An arginine flanked by leucines and isoleucines places a positive charge on an otherwise largely nonpolar stretch of β-sheet in the target, a DUF1795 domain-containing protein from Nitrososphaeria. A helical 83-residue minibinder lies against this sheet and the neighboring helices and loops. All structures and outcomes here are computed predictions, and real binding may differ.

Target sequence: MNASYLSYRKIMDDILFKRFYSKNMGISFFYDASLLPDDDSSSNDTNYSLNLRNKDLQFNLIKLSTEANVGLRIFGLEKGLKSSLGEIEILIEEVRTQNYEINGNKTAYTTSIYPSESGNIKIKRFLVSHDGQGYLLAFQNKVEQFESEESRGTFDTILDTFKFLK

Starting binder sequence: MDDDDSRRELRRALEGFIEKMKEEGLDAEEALKAIKEFIRKLYERYRNAGNLWDFQWVIDKLYFQNFSDEEWEEFLKIFDKFE

This is the structural model for those sequences.
């Protein structure tokens, strides 16, 4: 393998992926370069949150301000949404409140489908507890695109590289 | 285009709602009623325009950044009463 090939490979990797790093949130991860942050994503003074999106695909990251019982919060979110939107048929595909971990961190998740006249939206929310602090990782796309190779690759890049700095 | 302006407006609306709710000193039941009305109005406004991803962002921030486990335990008791 020659030096030109290795140099080309590094340039392509730098074009394809970006790194999110936040000492204030205590995390880092890599993400597909097609995802763009919102205007306030670099601000850590107000929200401790990040939104990354392209056309129809979205990732939300939120550091909670308190300790989180991840099962309680995921179950509570489900009940709150049903209570608030009771006349709208939200399909909850999956709820996992216990016996699940991401990288040794207690995790709860839910998968839901929201009706829309322009196309139904699927969202999967992971709430991860690390050292008592809660982190929401939420992945969204149109239902017909959610399981596509592009969506799964994008979501897996974030999940596989997601790391707590302490 | 105007998507960035729509997102900024939505964040202002959420921040204003949270500030007002805290200033009024609502108990858990009053807070949940206010949250229900806020969420319903947002959903109706954004469901048809393909902006449900902004709605999900607001839902996540509202529910996950503003309430403790103890407050969620109270909310769950109240949800059971309304069902």
């Amino acid at each position: 393998m020659n030096a030109s090939y290795l140099s080309y490979r590094k340039i392509m990797d730098d074009i394809l992926f970006k790194r999110f790093y936040s000492k204030n949130m205590g995390i880092s991860f890599f993400y597909d370069a097609s995802l763009l942050p919102d205007d306030d994503s670099s601000s850590n003074d107000t929200n401790y949150s990040l939104n990354l999106r392209n056309k129809d695909l979205q990732f939300n990251l939120i550091k909670l301000s308190t300790e989180a019982n991840v099962g309680l919060r995921i179950f509570g979110l489900e009940k709150g949404l049903k209570s608030s939107l009771g006349e709208i048929e939200i399909l909850i595909e999956e709820v996992r409140t216990q016996n699940y971990e991401i990288n040794g961190n207690k995790t709860a998740y839910t998968t839901s489908i929201y009706p829309s006249e322009s196309g139904n939206i699927k969202i999967k929310r992971f709430l991860v507890s690390h050292d008592g602090q809660g982190y929401l990782l939420a992945f969204q796309n149109k239902v017909e695109q959610f399981e596509s190779e592009e969506s799964r690759g994008t979501f897996d890049t974030i999940l596989d590289t997601f790391k707590f700095l302490k | 285009m105007d998507d960035d302006d729509s997102r900024r407006e939505l964040r202002r609306a959420l921040e204003g709602f949270i500030e007002k709710m805290k200033e009024e000193g609502l108990d858990a039941e009053e807070a949940l009623k206010a949250i229900k009305e806020f969420i319903r109005k947002l959903y109706e406004r954004y469901r048809n325009a393909g902006n449900l991803w902004d709605f999900q962002w607001v839902i996540d921030k509202l529910y996950f950044q503003n309430f403790s486990d103890e407050e969620w335990e109270e909310f769950l008791k109240i949800f059971d009463k309304f069902e």

Each candidate is compared with the parent, the best design up to that point. Residues belong to the binder unless assigned to the target. Where mutations are made together, their separate contributions remain uncertain.

The Arg11→Tyr + Trp72→Val variant is predicted to bind the target better. In helix 1, position 11 gives up a salt bridge to target Asp40 and has no steady partner, but Arg8 switches from target Asp39 to Asp40, perhaps compensating. In helix 4, the smaller Val72 keeps target Leu72 while releasing Arg73 and Gly76. The contacts do not readily explain the gain. This candidate becomes the parent.

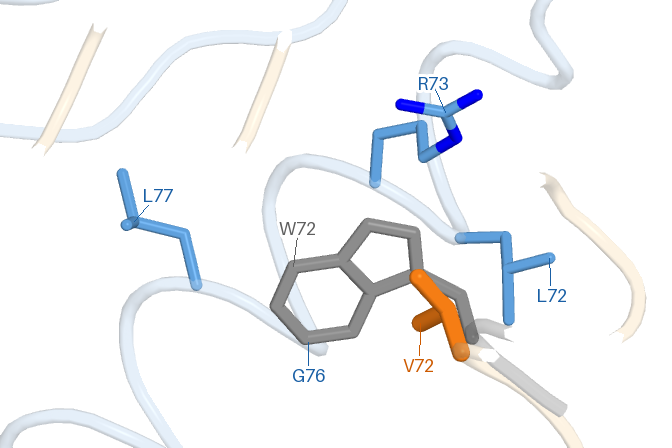
Trp72→Val near target Leu72, Arg73 and Gly76, with the old side chain gray, the new one orange and target residues blue. Only one of the repeated predictions is pictured each time, with dashes for its possible hydrogen bonds; the text counts only contacts that most of the models share.

For Leu52→Met + Trp57→Phe + Tyr63→Arg, all in helix 3, the computed verdict is strongly unfavorable. Met52 rests on target Ser116, and Phe57 covers the same strands as tryptophan except for target Leu50. Arg63 loses the tyrosine's hydrogen bonds to the backbone of target Arg73 and Leu77. A charge in place of a ring may suit this partly nonpolar helix face poorly.

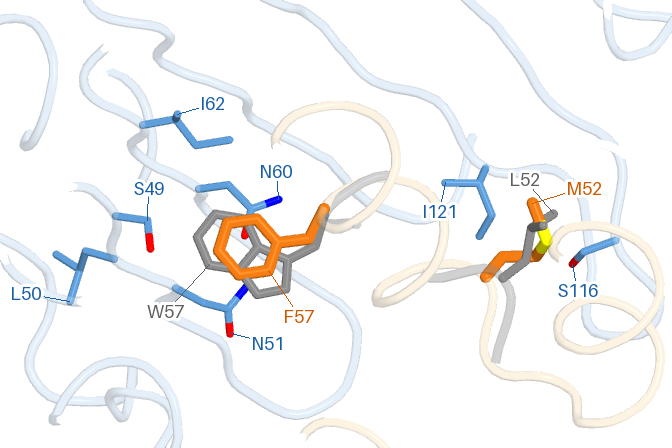
Trp57→Phe and Leu52→Met with target Leu50, Ile62, Ser116 and Ile121.

In this model, Asp4→Asn + Asp60→Met appears to make the binder worse at binding. Asn4 removes a charge that lay near the like charges of target Asp39 and Asp40. Met60, in helix 3, touches more of the sheet, including target Ile123 and Ala138, but cannot form the salt bridge to target Arg125. The ion pair seems worth more than the added nonpolar contact.

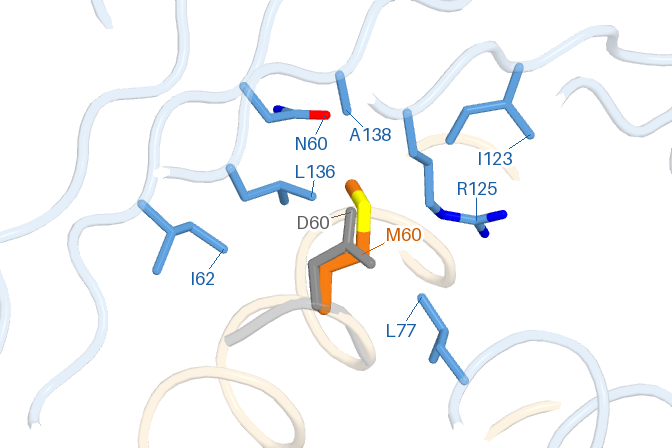
Asp60→Met with target Ile123, Arg125, Leu136 and Ala138.

If Asp60→Tyr + Phe64→Leu is introduced, binding is expected to be greatly impaired. Tyr60 hydrogen-bonds to target Arg125 but does not balance its charge. One helical turn along, Leu64 keeps target Leu64 and Leu136 while losing Leu77 and Leu127. An unpaired arginine and an underfilled hydrophobic pocket could both contribute.

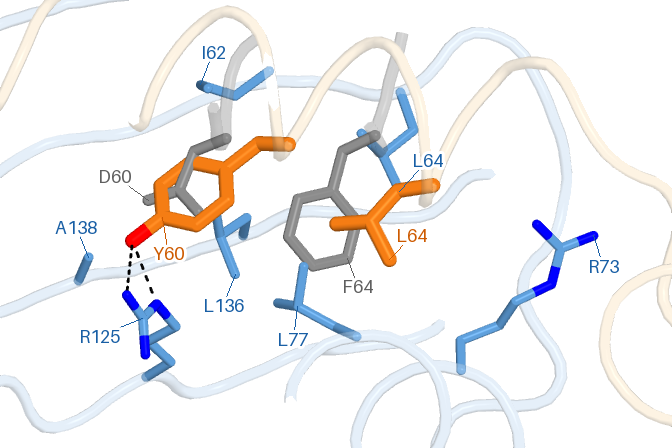
Asp60→Tyr and Phe64→Leu with target Leu64, Leu77, Arg125 and Leu136.

The Asp4→Glu + Ile39→Ala variant is predicted to be less able to bind. Glu4 keeps a negative charge near target Asp39. In helix 2, Ala39 only grazes target Ser84 and Leu85, against which isoleucine sat, and Ile59 loses target Leu81. The contacts do not show which mutation is responsible.

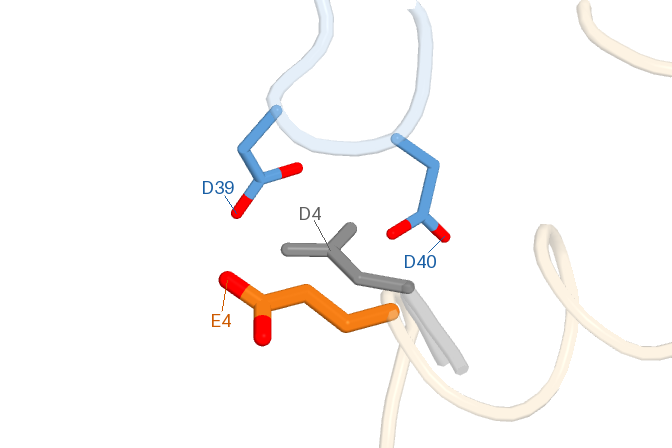
Asp4→Glu near target Asp39 and Asp40, with the parent superposed on the new pose.

With Arg8→Lys + Gln56→Arg, the modelled verdict is decidedly unfavorable. Lys8 fails to keep the salt bridge to target Asp40. Gln56, in helix 3, hydrogen-bonded to target Arg125, whereas Arg56 brings a like charge close to it. Repulsion in this enclosed region probably adds to the cost of the lost ion pair.

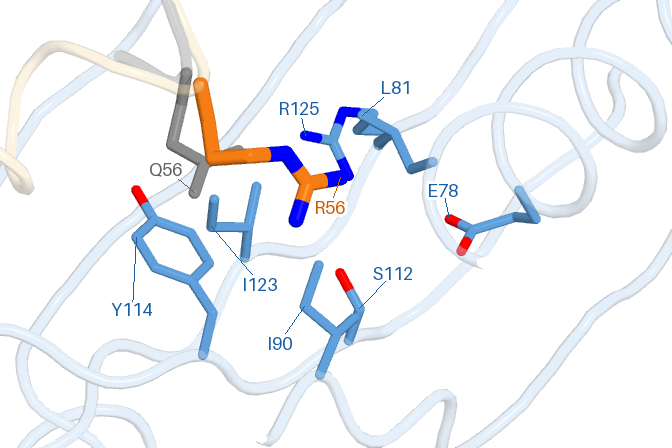
Gln56→Arg with target Leu81, Tyr114, Ile123 and Arg125.

In the prediction, Arg40→Thr + Tyr63→Thr leaves the binder worse at binding. Position 40, in helix 2, retains its hydrogen bond to the backbone of target Ser84. Thr63 still meets target Leu77 but no longer lies across Arg73 and Gly76. Because glycine has no side chain, a broad ring can approach the helix closely there, and threonine is probably too small to do likewise.

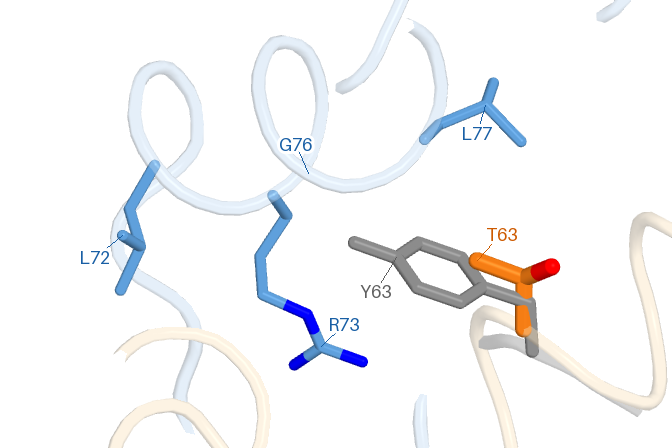
Tyr63→Thr with target Arg73, Gly76 and Leu77.

Introducing Lys61→Ile + Phe64→Asp is expected to impair binding severely, and the model finds no reliable placement for the binder. In the parent, Lys61 lies against target Ile62 and Phe64 sits among target Leu64, Leu77, Leu127 and Leu136. Burying a carboxylate among leucines is costly, which makes Asp64 the likelier cause.

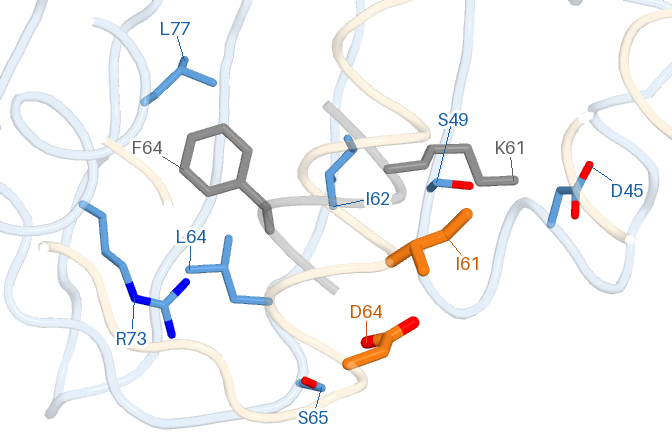
Phe64→Asp and Lys61→Ile near target Ile62, Leu64 and Leu77, with the variant superposed on the parent's pose.

The Tyr63→Trp + Phe79→Ile variant is predicted to be better able to bind. Trp63 covers target Gly76 and Leu77 and keeps a hydrogen bond to the backbone of Arg73, consistent with a preference for a large ring. In helix 4, Ile79 holds target Lys79 and Ser83 but releases Gly80, while the neighboring Asp80 gains a salt bridge to target Lys79. Both mutations pass into the new parent.

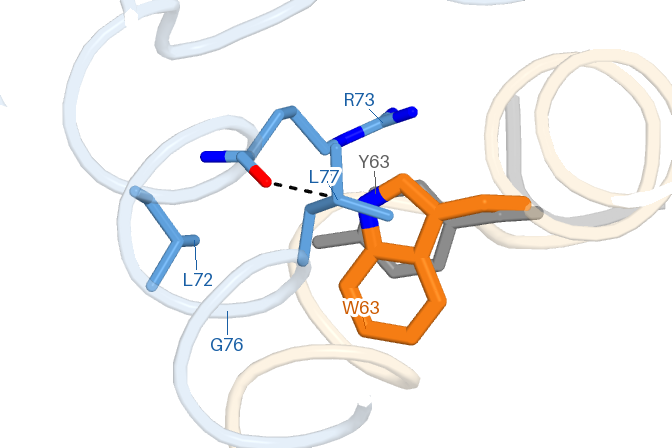
Tyr63→Trp with target Arg73, Gly76 and Leu77.

For Ile39→Ala + Trp53→Ser + Gln56→Ile, the computed verdict is favorable. Ser53 abandons the tryptophan's broad contact around target Gln58 and Ile121, but hydrogen-bonds to target Gln140 through both side chain and backbone. Ile56 loses the hydrogen bond to target Arg125 and settles against Tyr114 and Ile121, which plausibly suit a branched nonpolar residue. Ala39 only brushes target Leu85 and, having also appeared in a poorer candidate, may simply be tolerated. All three are carried forward.

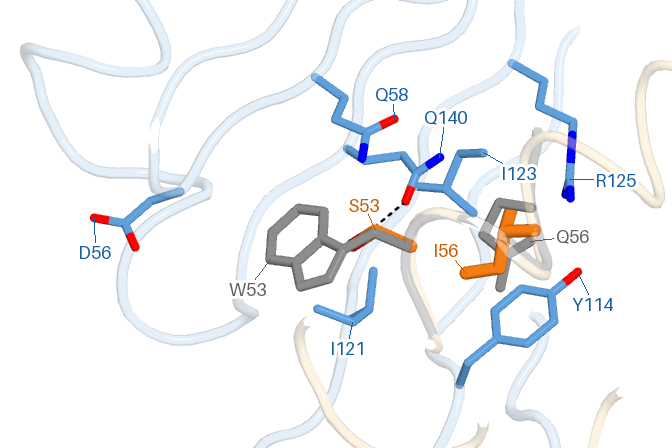
Trp53→Ser and Gln56→Ile with target Gln58, Tyr114, Ile121 and Gln140.

In this model, Leu14→Gly + Phe64→Met appears to weaken binding. Met64 preserves the leucine contacts but no longer lies against target Ile62 and Arg73. Position 14 has no steady target contact in either form, yet glycine may loosen helix 1. In keeping with that, Tyr11 loses the contacts it makes in this parent with target Asp38 and Asp40.

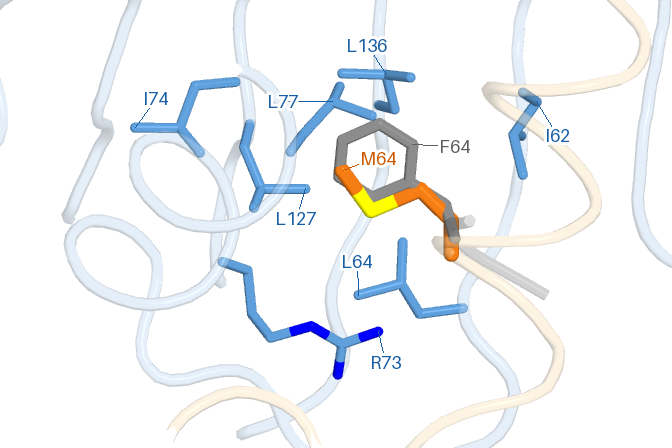
Phe64→Met with target Ile62, Leu64, Arg73, Leu77, Leu127 and Leu136.

If Asp54→Asn + Leu76→Pro is introduced, a large impairment is predicted. Asn54, in helix 3, still hydrogen-bonds to target Gln58 and Arg53, but the salt bridge to the latter is gone. Pro76 loses the leucine's hold on target Phe75, Gly76 and Lys79. Lacking a backbone NH, proline probably distorts helix 4, where Asp69 also loses contacts.

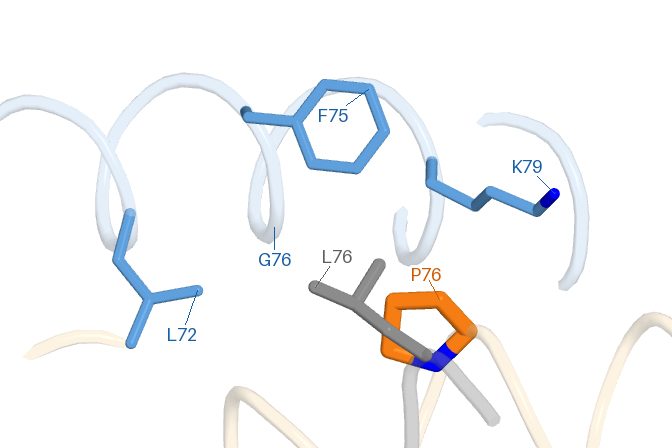
Leu76→Pro with target Phe75, Gly76 and Lys79.

The Arg7→Gln + Lys36→Ser variant is expected to be far less able to bind. Arg7, in helix 1, paired with target Asp38 and lay against Arg53, whereas Gln7 has no steady partner. In helix 2, the short Ser36 hydrogen-bonds to target Ser84 but loses Ser83. Tyr11 also leaves the target's acidic loop, suggesting that Arg7 helps hold helix 1 there.

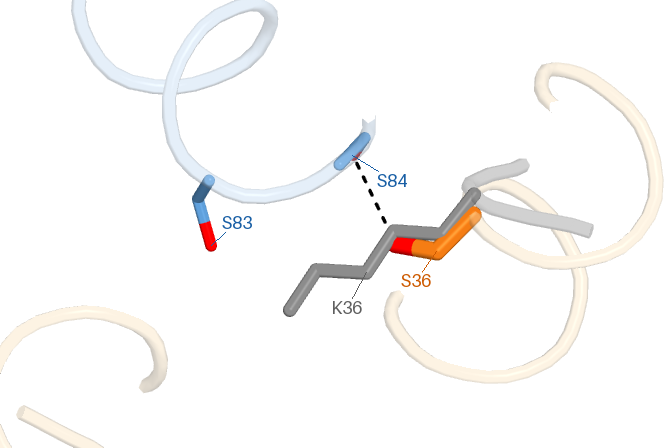
Lys36→Ser with target Ser83 and Ser84.

With Arg8→His + Lys36→Asn + Phe64→Val, the modelled verdict is unfavorable. His8 replaces the salt bridge to target Asp40 with hydrogen bonds, and Asn36 hydrogen-bonds to target Ser83 and Ser84. Val64 falls short of target Leu77 and Leu127. The new hydrogen bonds apparently cannot offset a lost ion pair and a partly vacant pocket.

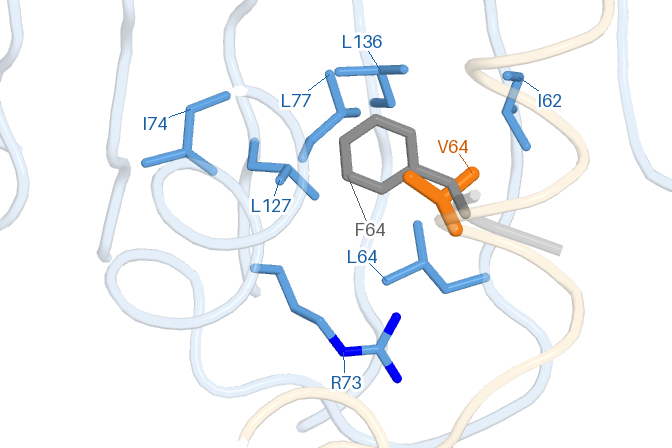
Phe64→Val with target Ile62, Leu64, Leu77, Leu127 and Leu136.

In the prediction, Asp54→Glu + Lys61→Tyr makes the binder worse at binding. Despite keeping the charge, Glu54 loses both the salt bridge to target Arg53 and the hydrogen bond to Gln58, so side-chain length seems to matter. Tyr61 adds target Ser49 to the existing contact with Ile62, while Arg7 and Tyr11 lose contacts.

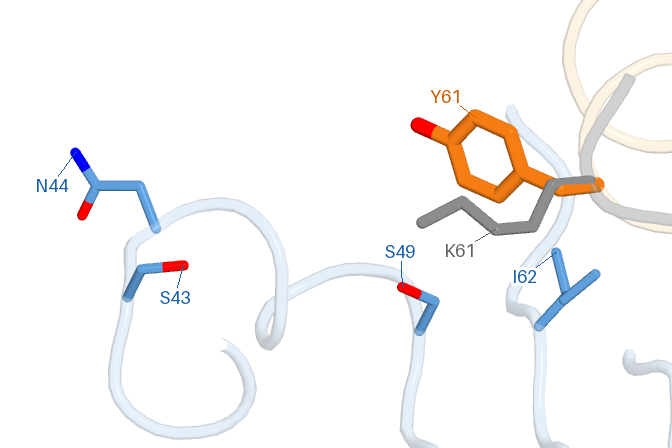
Lys61→Tyr with target Ser49 and Ile62.

Introducing Asn48→Phe + Leu52→Ala is expected to impair binding greatly. In the loop before helix 3, Phe48 reaches target Glu117, where asparagine had no steady partner. Ala52 is too short to keep the leucine's seat against target Tyr114, Ser116 and Ile121. A ring beside a charged loop residue is probably poor compensation.

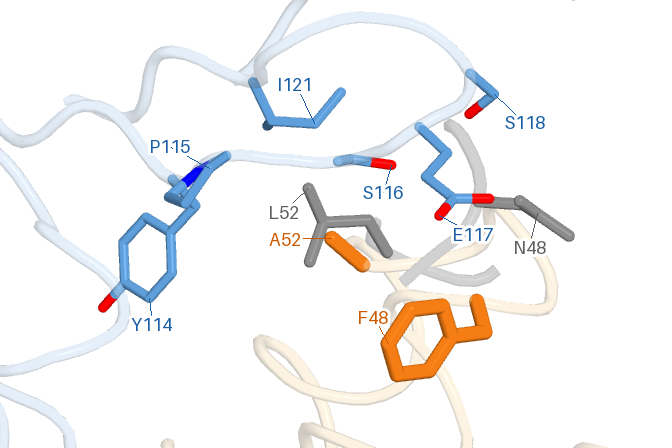
Leu52→Ala and Asn48→Phe with target Tyr114, Ser116, Glu117 and Ile121.

The Arg47→Ile + Glu73→Lys variant is predicted to be much less able to bind. The loop residue Arg47 only skimmed target Ser116 and Glu117, and Ile47 now rests on Ser116. Position 73, in helix 4, touches target Leu72 in both forms. These local contacts do not explain so large a drop, although Lys73 does add positive charge beside a helix bearing target Arg73 and Lys79.

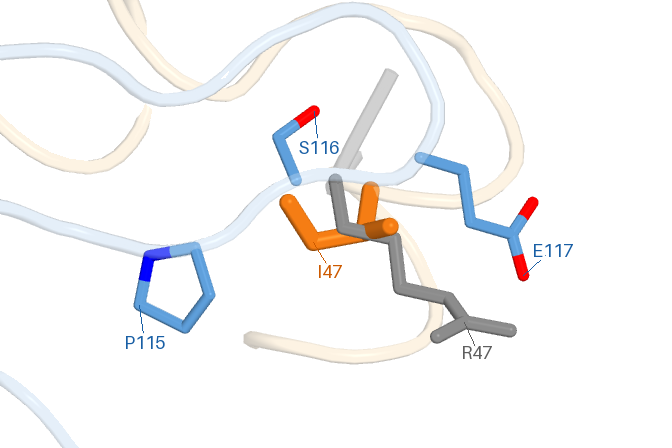
Arg47→Ile with target Pro115, Ser116 and Glu117.

For Lys61→Ala + Asp69→Arg, the computed verdict is strongly unfavorable, with no dependable bound arrangement. In the parent, Asp69 at the start of helix 4 forms a salt bridge to target Arg73 and a hydrogen bond to the backbone of Asn69. Reversing its charge would likely turn attraction into repulsion, while Ala61 would shorten the side chain that meets target Ile62.

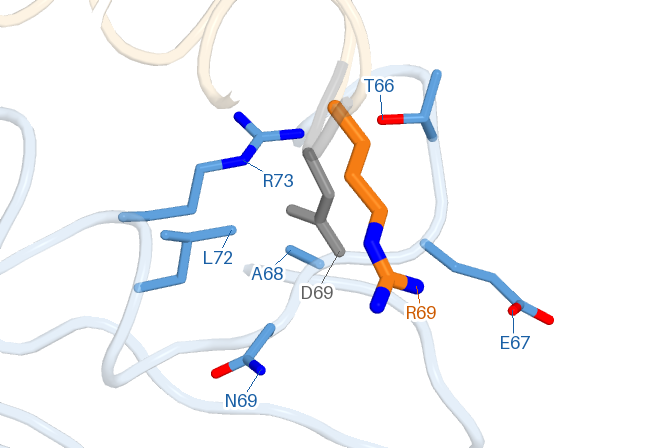
Asp69→Arg near target Asn69, Leu72 and Arg73, with the variant superposed on the parent's pose.

The best design overall carries Arg11→Tyr + Ile39→Ala + Trp53→Ser + Gln56→Ile + Tyr63→Trp + Trp72→Val + Phe79→Ile. Its interface is modelled with confidence, and it is predicted to bind far better than the starting binder.

Final binder sequence: MDDDDSRRELYRALEGFIEKMKEEGLDAEEALKAIKEFARKLYERYRNAGNLSDFIWVIDKLWFQNFSDEEVEEFLKIIDKFE

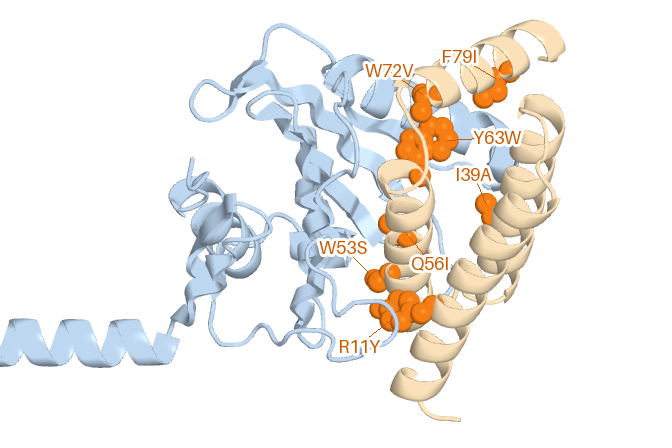
The final complex, with the target pale blue, the binder pale orange and side chains that differ from the start as orange spheres.

The predictions favor a binder whose third helix carries the interface with closely fitted nonpolar side chains, though every inference rests on combined mutations. These include phenylalanine at 64 in the target's leucine pocket, tryptophan at 63 over target Gly76 and Leu77, and tryptophan at 57 across the strands. Leu52 and Ile56 sit against target Tyr114 and Ile121, with the small Ser53 hydrogen-bonded to target Gln140. In helix 4, Leu76 lies along the target helix, and branched aliphatic residues suffice at 72 and 79.

Complementary charges surround this core. Aspartates at 54, 60 and 69 pair with target Arg53, Arg125 and Arg73, respectively, and arginines at 7 and 8 with target Asp38 and Asp40. Every candidate that replaces Lys36 or Lys61 also fares worse. The predictions argue against removing these ion pairs or reversing their charges, placing a cation near target Arg125, shrinking or charging the aromatic residues at 63 and 64, and putting proline or glycine within the helices.